Q: The target is a bacterial zinc ribbon domain-containing protein: MKKFCQSCGMPLDDSSLLGTEKDGSPTHDYCIYCYKEGAFEEPDITMEEMIEVCVPYMVEQGFDEEKARKMLAEFLPTLNRWVNRDE

The starting binder is a nanobody: QLQLVESGGGLVQAGGSLRLSCTASGSVDDMGWFRQGPGKEREFVAYIIWSIDSTYYADSVKGRFTISRDNAKNTLYLQMNSLKSEDTAVYYCAAGFPFPIGKLVWGKGTRVTVSS

Computed backbone of the complex, before any changes:
Amino acid sequence: MKKFCQSCGMPLDDSSLLGTEKDGSPTHDYCIYCYKEGAFEEPDITMEEMIEVCVPYMVEQGFDEEKARKMLAEFLPTLNRWVNRDE
Amino acid sequence: QLQLVESGGGLVQAGGSLRLSCTASGSVDDMGWFRQGPGKEREFVAYIIWSIDSTYYADSVKGRFTISRDNAKNTLYLQMNSLKSEDTAVYYCAAGFPFPIGKLVWGKGTRVTVSS
């Protein structure tokens, strides 16, 4: 089964994309851009801000900006980082 | 090693219909269609994302095109109705999780020409 980053949704099909725990070992839950040494690189970023970071990459593949935004807004809330973020 | 094979392209008159097929060589959850018209950049047409049970269409095709899949056969379909000359393009099947820096797998394309 394909795994993806529980923060930004990036596919984790290449070991070089895996984030790292505090001891440097790889994690399989987050990508290297979101999670290093056991901590989020941007711990205070909102889900809305993460969506805006991701939109340009989808546009590069051919999605129009409004559709990319809608798709991300429906998907990201299902990821572990963003589930129950209204505490 | 995932391979995608499109079929069903051809020449059709405006107002007509055509159905495209894409068969994947292995199991894949998320698939869609893109197209590239003459002298244009590749553009999104439709996508099915299994994990959130959602289907998306470009505004230019909404109401005229229908995307569907047969999971047992690893086959994606695009039913194109009420075709217009601006629908002329090479249509590419794509597979993979599209978020956010997804590496989609692409077919070689099937050409659709809509004559007036």
């Amino acid at each position: 089964m394909k795994k993806f980053c529980q923060s930004c949704g990036m596919p984790l099909d290449d070991s070089s994309l895996l984030g790292t725990e505090k001891d440097g070992s790889p994690t399989h839950d987050y990508c290297i851009y979101c999670y290093k040494e056991g901590a989020f690189e941007e711990p205070d970023i909102t889900m809305e801000e993460m969506i805006e970071v991701c939109v340009p990459y989808m546009v590069e593949q051919g999605f129009d900006e409004e559709k990319a935004r809608k798709m991300l807004a429906e998907f990201l809330p299902t990821l572990n980082r963003w589930v129950n973020r209204d505490e | 090693q995932l391979q995608l094979v499109e079929s069903g392209g051809g020449l059709v008159q405006a107002g007509g219909s055509l159905r495209l097929s894409c068969t994947a060589s292995g199991s894949v959850d998320d698939m869609g269609w893109f197209r590239q018209g003459p002298g244009k950049e590749r553009e999104f047409v439709a996508y099915i994302i299994w994990s959130i049970d959602s289907t998306y269409y470009a505004d230019s095709v909404k109401g005229r095109f229908t995307i569907s899949r047969d999971n047992a056969k690893n086959t994606l379909y695009l039913q194109m109705n009420s075709l217009k000359s601006e629908d002329t393009a090479v249509y590419y099947c794509a597979a993979g999780f599209p978020f956010p820096i997804g590496k989609l797998v692409w077919g070689k394309g099937t050409r659709v020409t809509v004559s007036s």

How does it sit on the target?

A: The structures and binding changes here are all computed predictions, with nothing measured. Numbering runs sequentially along each chain, without an antibody scheme.

The binder's loop from Phe97 to Ile101 covers a largely hydrophobic target surface that includes Met10, Met58 and Phe75. Nearby, binder Phe34, Phe44 and Tyr47 gather around target Phe63, Tyr56 lies against a target helix, and binder Asp59 forms a salt bridge with target Lys67.

Q: Binder Ile52 rests on target Phe75, and Pro98 on target Phe63. What's the verdict on I52Q+P98N?

A: Unfavourable, with weaker predicted binding. The variant has no reliable placement on the target. Polar amides may suit those aromatic neighbours poorly, though either mutation could be responsible.

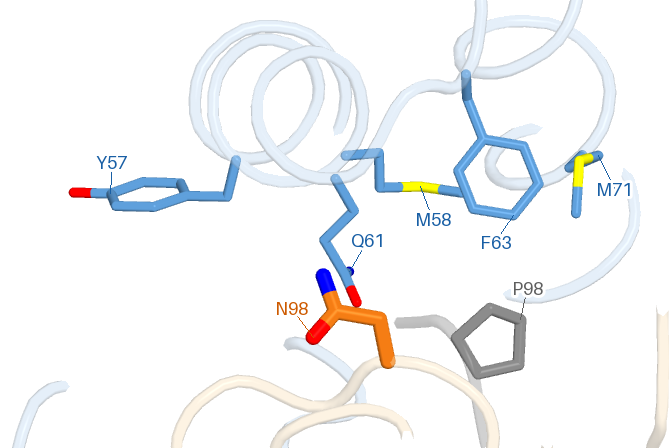
P98N overlaid on the baseline's pose near target Met58, Gln61 and Phe63, with the old side chain gray, the new one orange and target residues blue. Dashes in these pictures mark polar contacts in a single prediction; the text follows the consensus of the predictions, so the two can differ.

Q: Binder Gly102 only grazes target Gln61. Does G102T retain, exceed or fall short of the baseline's binding?

A: It is predicted to retain it. Thr102 makes a backbone hydrogen bond to target Gln61, apparently worth little overall, so glycine stays.

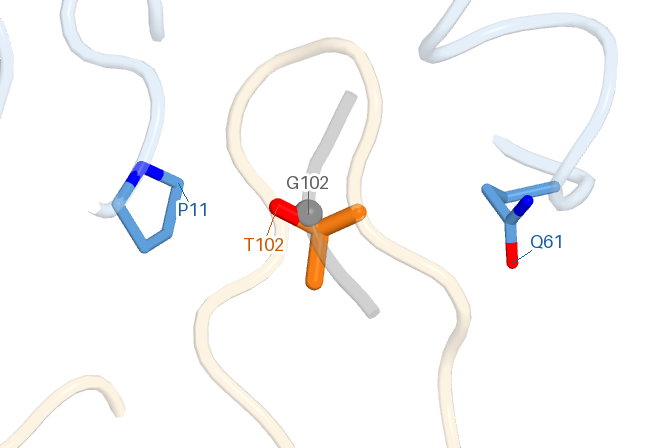
G102T beside target Pro11 and Gln61.

Q: Binder Phe97 lies against target Phe4 and Phe75. Is F97E likely to harm binding?

A: No, it is predicted to be neutral, and the baseline stands. Glu97 keeps target Phe4, leaves Phe75 and forms a salt bridge with target Lys2, while binder Tyr57 loses its backbone hydrogen bond to target Lys67. The new charge pair may offset those losses.

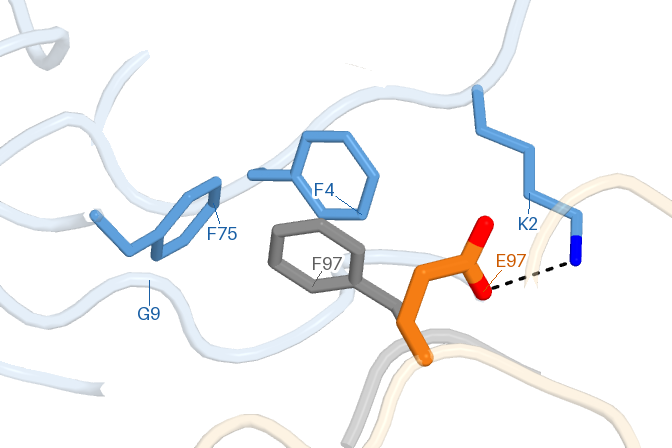
F97E with target Lys2, Phe4 and Phe75.

Q: Binder Tyr56 touches target Lys70, Met71 and Glu74, hydrogen-bonding to the last. Pro100 meets target Cys8, Gly9, Met10 and Cys54. Does Y56K+P100F weaken or strengthen binding?

A: It greatly weakens predicted binding, leaving no trustworthy complex. Replacing a ring with a positive charge beside target Lys70 could be costly, but this pair doesn't separate the mutations.

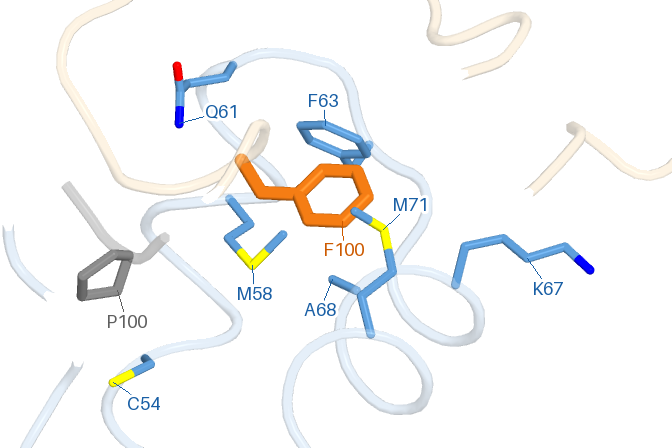
P100F overlaid on the baseline's pose, with target Met58, Phe63 and Met71.

Q: Binder Ile49 contacts target Met71, and Ile101 contacts target Met10 and Tyr57. Does I49T+I101H make a better or a worse binder?

A: Neither; it stays comparable in the prediction and isn't kept. Thr49 has no consistent partner, while His101 keeps the isoleucine's. Binder Pro100 shifts from target Cys8, Gly9 and Met10 toward Tyr57, Met58 and Leu72. Both mutated positions seem to accept some polarity.

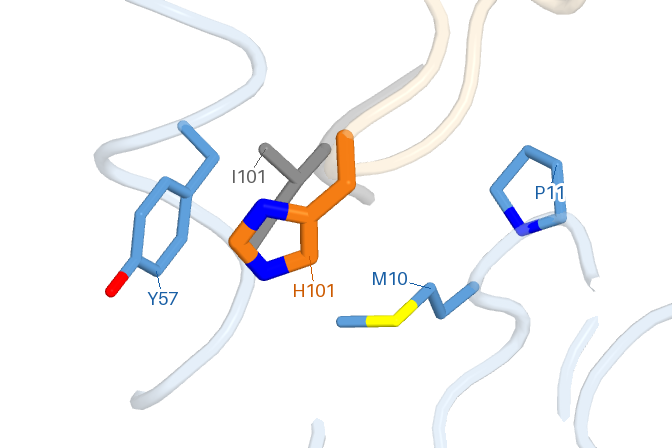
I101H beside target Met10, Pro11 and Tyr57.

Q: Binder Ser51 brushes target Phe75, and Pro100 sits against target Cys8 to Met10 and Cys54. What's the verdict on S51V+P100I?

A: Neutral. Predicted binding is about the same, so the baseline stays. Val51 reaches target Phe4 and Phe75, and binder Ile52 gains target Thr78, but Ile100 holds only target Met10. Gains and losses may cancel.

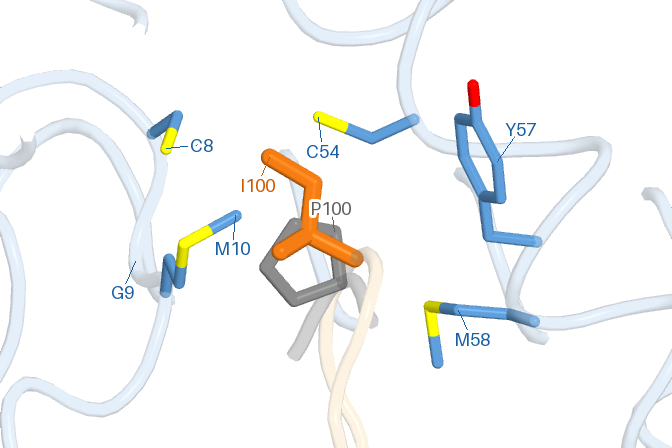
P100I among target Cys8, Met10, Cys54 and Tyr57.

Q: Binder Ser54 scarcely meets target Glu74, while Phe99 nestles among target Met58, Met71, Leu72 and Phe75. Does S54G+F99Y match, exceed or fall short of the baseline?

A: It roughly matches it in modelled binding and isn't adopted. Gly54 makes no lasting contact, Tyr99 trades target Met71 for Gly9, and binder Tyr57 loses its backbone bond to target Lys67. Keeping an aromatic ring at 99 probably preserves most of the fit.

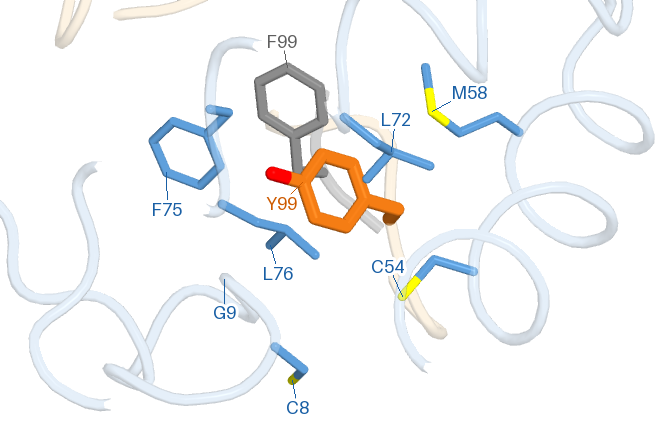
F99Y among target Gly9, Met58, Leu72 and Phe75.

Q: Binder Tyr47 leans on target Phe63, and Ser54 skims target Glu74. Is Y47P+S54Q likely to be harmful?

A: Yes, it is predicted to be very harmful, and no dependable binding arrangement emerges. Proline removes the aromatic ring and may distort the binder's strand, although a contribution from Gln54 can't be excluded.

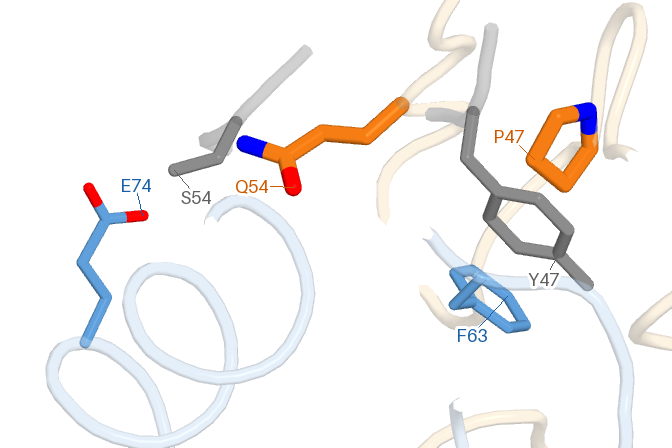
Y47P+S54Q with target Phe63 and Glu74.

Q: Binder Ile52 and Phe99 share target Phe75, with Phe99 also touching target Met58, Met71 and Leu72. Does I52L+F99R weaken or strengthen binding?

A: It sharply weakens computed binding, and the binder's position becomes uncertain. Leucine is a conservative replacement, so burying arginine's charge among hydrophobic residues is the likelier cause.

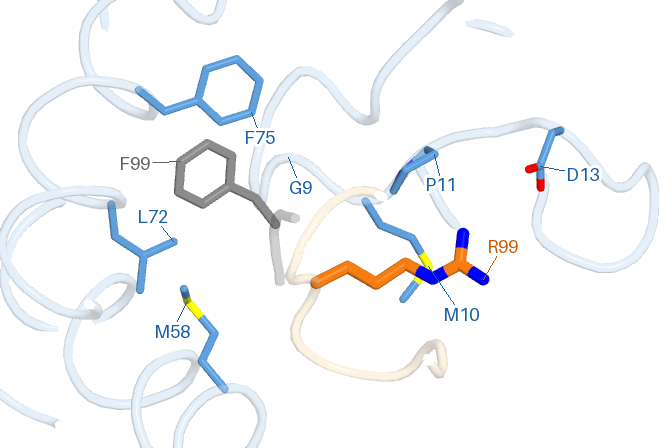
F99R with target Met58, Leu72 and Phe75.

Q: Binder Tyr56 lies along target Lys70, Met71 and Glu74, and Phe97 against target Phe4 and Phe75. Is the binder better or worse with Y56K+F97N?

A: Much worse, by prediction, with no settled complex to inspect. Both variants carrying Y56K fare badly, whereas position 97 tolerates glutamate, which points toward the loss of Tyr56 without proving it.

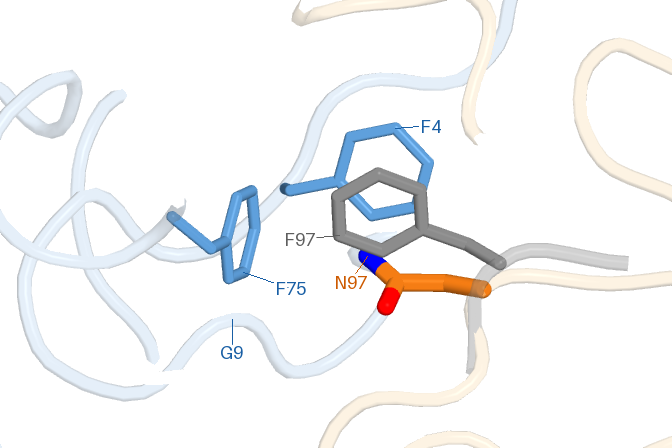
F97N near target Phe4, Gly9 and Phe75.

Q: What's the verdict on Y47T alone, replacing the binder tyrosine that rests on target Phe63?

A: Unfavourable: binding is expected to weaken. The new contacts can't be assigned reliably, but threonine is probably too short to replace the ring.

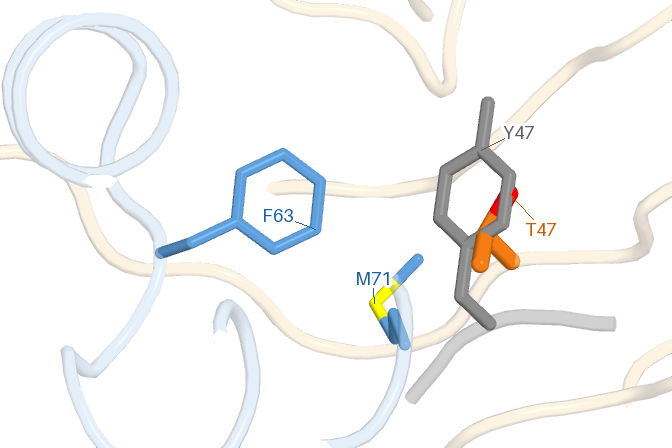
Y47T near target Phe63 and Met71.

Q: At that same contact with target Phe63, does Y47N retain, exceed or fall short of the baseline's binding?

A: It falls far short in the prediction, again without a convincing placement. Together with the threonine and proline variants, this suggests that position 47 needs a large, probably aromatic, side chain.

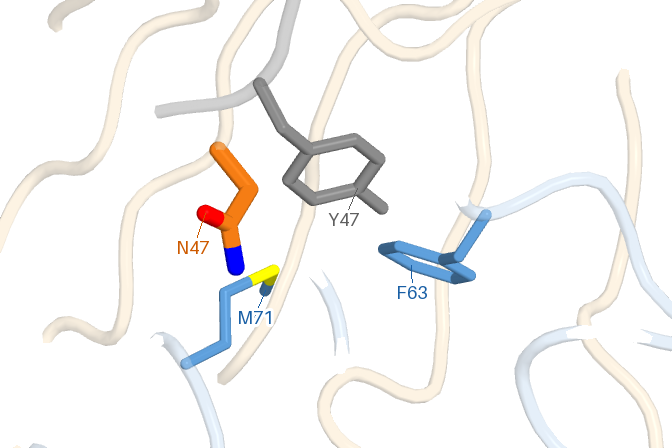
Y47N near target Phe63 and Met71.

Q: Is F97L likely to be harmful, given binder Phe97's contacts with target Phe4 and Phe75?

A: No, it is predicted to be beneficial, and it becomes the baseline. Leu97 keeps both partners. Binder Pro98 gains target Met58, target Gly9 passes from binder Pro100 to Phe99, and binder Tyr57 loses its backbone bond to target Lys67. A smaller hydrophobic residue may let the loop settle more comfortably.

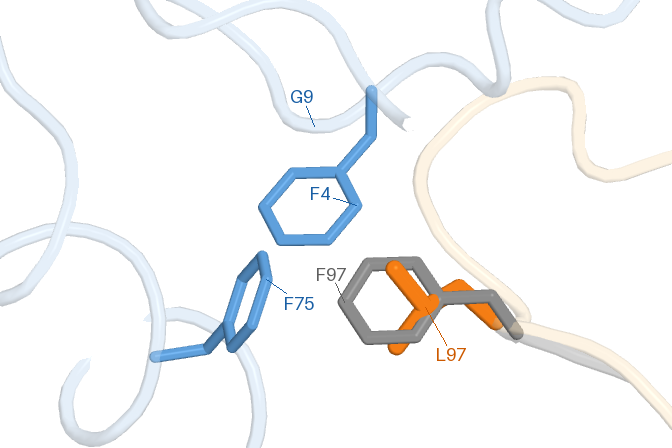
F97L beside target Phe4, Gly9 and Phe75.

Q: Binder Pro100 now touches target Cys8, Met10 and Cys54, and Ile101 target Met10 and Tyr57. Does P100G+I101N weaken or strengthen binding?

A: It greatly strengthens predicted binding, and both mutations join the baseline. Gly100 only skims the target, while Asn101 keeps the isoleucine's partners. Binder Tyr47 gains target Met71, binder Tyr57 regains its bond to target Lys67, and a backbone hydrogen bond to target Gln61 moves from binder Pro98 to Gly102. Added flexibility may help the wider interface seat, but neither mutation can be credited alone.

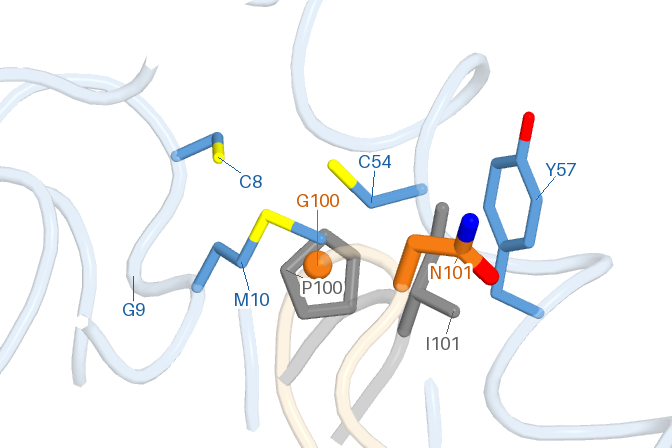
P100G+I101N with target Cys8, Met10, Cys54 and Tyr57.

Q: Binder Gly100 lightly brushes target Cys8 to Met10 and Tyr57, and Asn101 rests on target Met10 and Tyr57. Does G100F+N101Q give a better or a worse binder?

A: A better one in the prediction, and it becomes the baseline. Phe100 fits against target Cys8, Met10, Tyr33, Cys54 and Tyr57. Gln101 adds target Tyr33, and binder Leu97 gains target Pro11. Fuller packing plausibly explains the pair's advantage. Phenylalanine can evidently fit at 100, at least in this loop, adding to the suspicion of Y56K in Y56K+P100F.

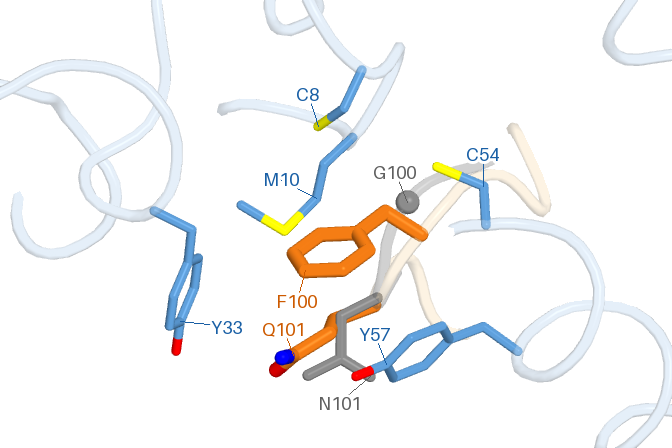
G100F+N101Q among target Cys8, Met10, Tyr33, Cys54 and Tyr57.

Q: Binder Tyr56 still meets target Lys70, Met71 and Glu74, and Phe99 target Gly9, Met58, Met71, Leu72 and Phe75. What's the verdict on Y56L+F99Y?

A: Strongly unfavourable for modelled binding, so the baseline holds. Leu56 keeps only target Met71, losing the hydrogen bond to Glu74. Tyr99 stays in its pocket and bonds to the backbone of target Cys8, while binder Tyr47 loses target Met71 and Phe100 loses target Cys54. Since F99Y is tolerated alongside S54G, losing Tyr56 seems the likelier cause.

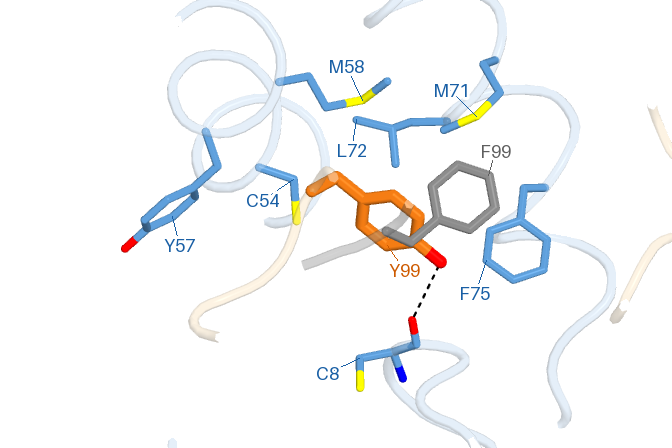
F99Y among target Cys8, Cys54, Met58, Met71 and Phe75.

Q: Binder Leu97 contacts target Phe4, Pro11 and Phe75, and Gly102 makes a backbone bond to target Gln61. Does L97D+G102D retain, exceed or fall short of the baseline's binding?

A: It is predicted to fall far short. Asp97 keeps only target Pro11, and Asp102 has no stable partner. Binder Tyr47, Ile49 and Pro98 lose target Met71, Phe75 and Met58, respectively. The aspartates may unseat the loop, though the neutral F97E result argues against blaming charge at 97 alone.

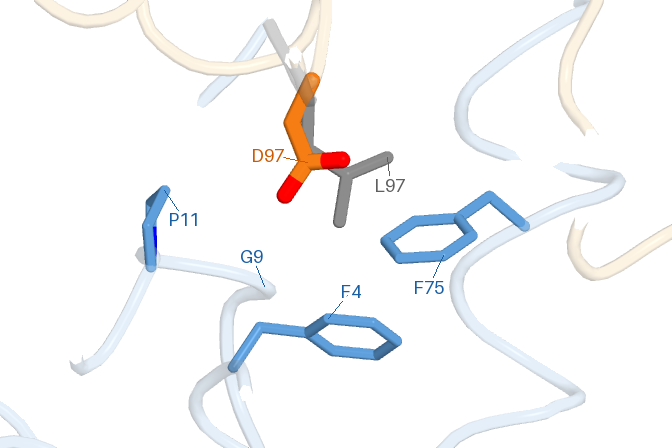
L97D with target Phe4, Pro11 and Phe75.

Q: Which design ranks highest overall?

A: The one carrying F97L+P100F+I101Q relative to the start. Its predicted binding is far better, and its interface is modelled with confidence.

Its sequence is: QLQLVESGGGLVQAGGSLRLSCTASGSVDDMGWFRQGPGKEREFVAYIIWSIDSTYYADSVKGRFTISRDNAKNTLYLQMNSLKSEDTAVYYCAAGLPFFQGKLVWGKGTRVTVSS

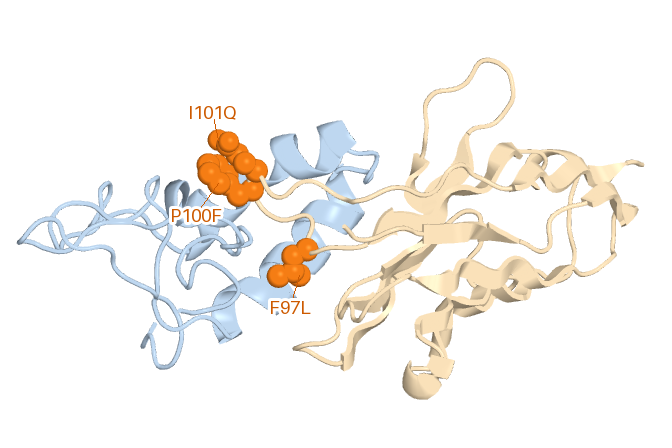
The whole final complex, with the target pale blue, the binder pale orange and side chains that differ from the start as orange spheres.

Q: What does this target want from a binder?

A: The predictions favour aromatic binder residues at the core: Tyr47 against target Phe63 and Met71, Tyr56 along the helix with a hydrogen bond to target Glu74, and a ring at 99 among target Met58, Leu72 and Phe75. The evidence for 56 and 99 comes from paired mutations.

Around that core, they favour binder Leu97 against target Phe4 and Phe75, and Phe100 together with polar Gln101 over target Met10, Tyr33 and Tyr57. Binder positions 49, 51 and 54 appear more forgiving. The predictions argue against small replacements for Tyr47, lysine or leucine at 56, arginine at 99, amides at both 52 and 98, and aspartates at both 97 and 102.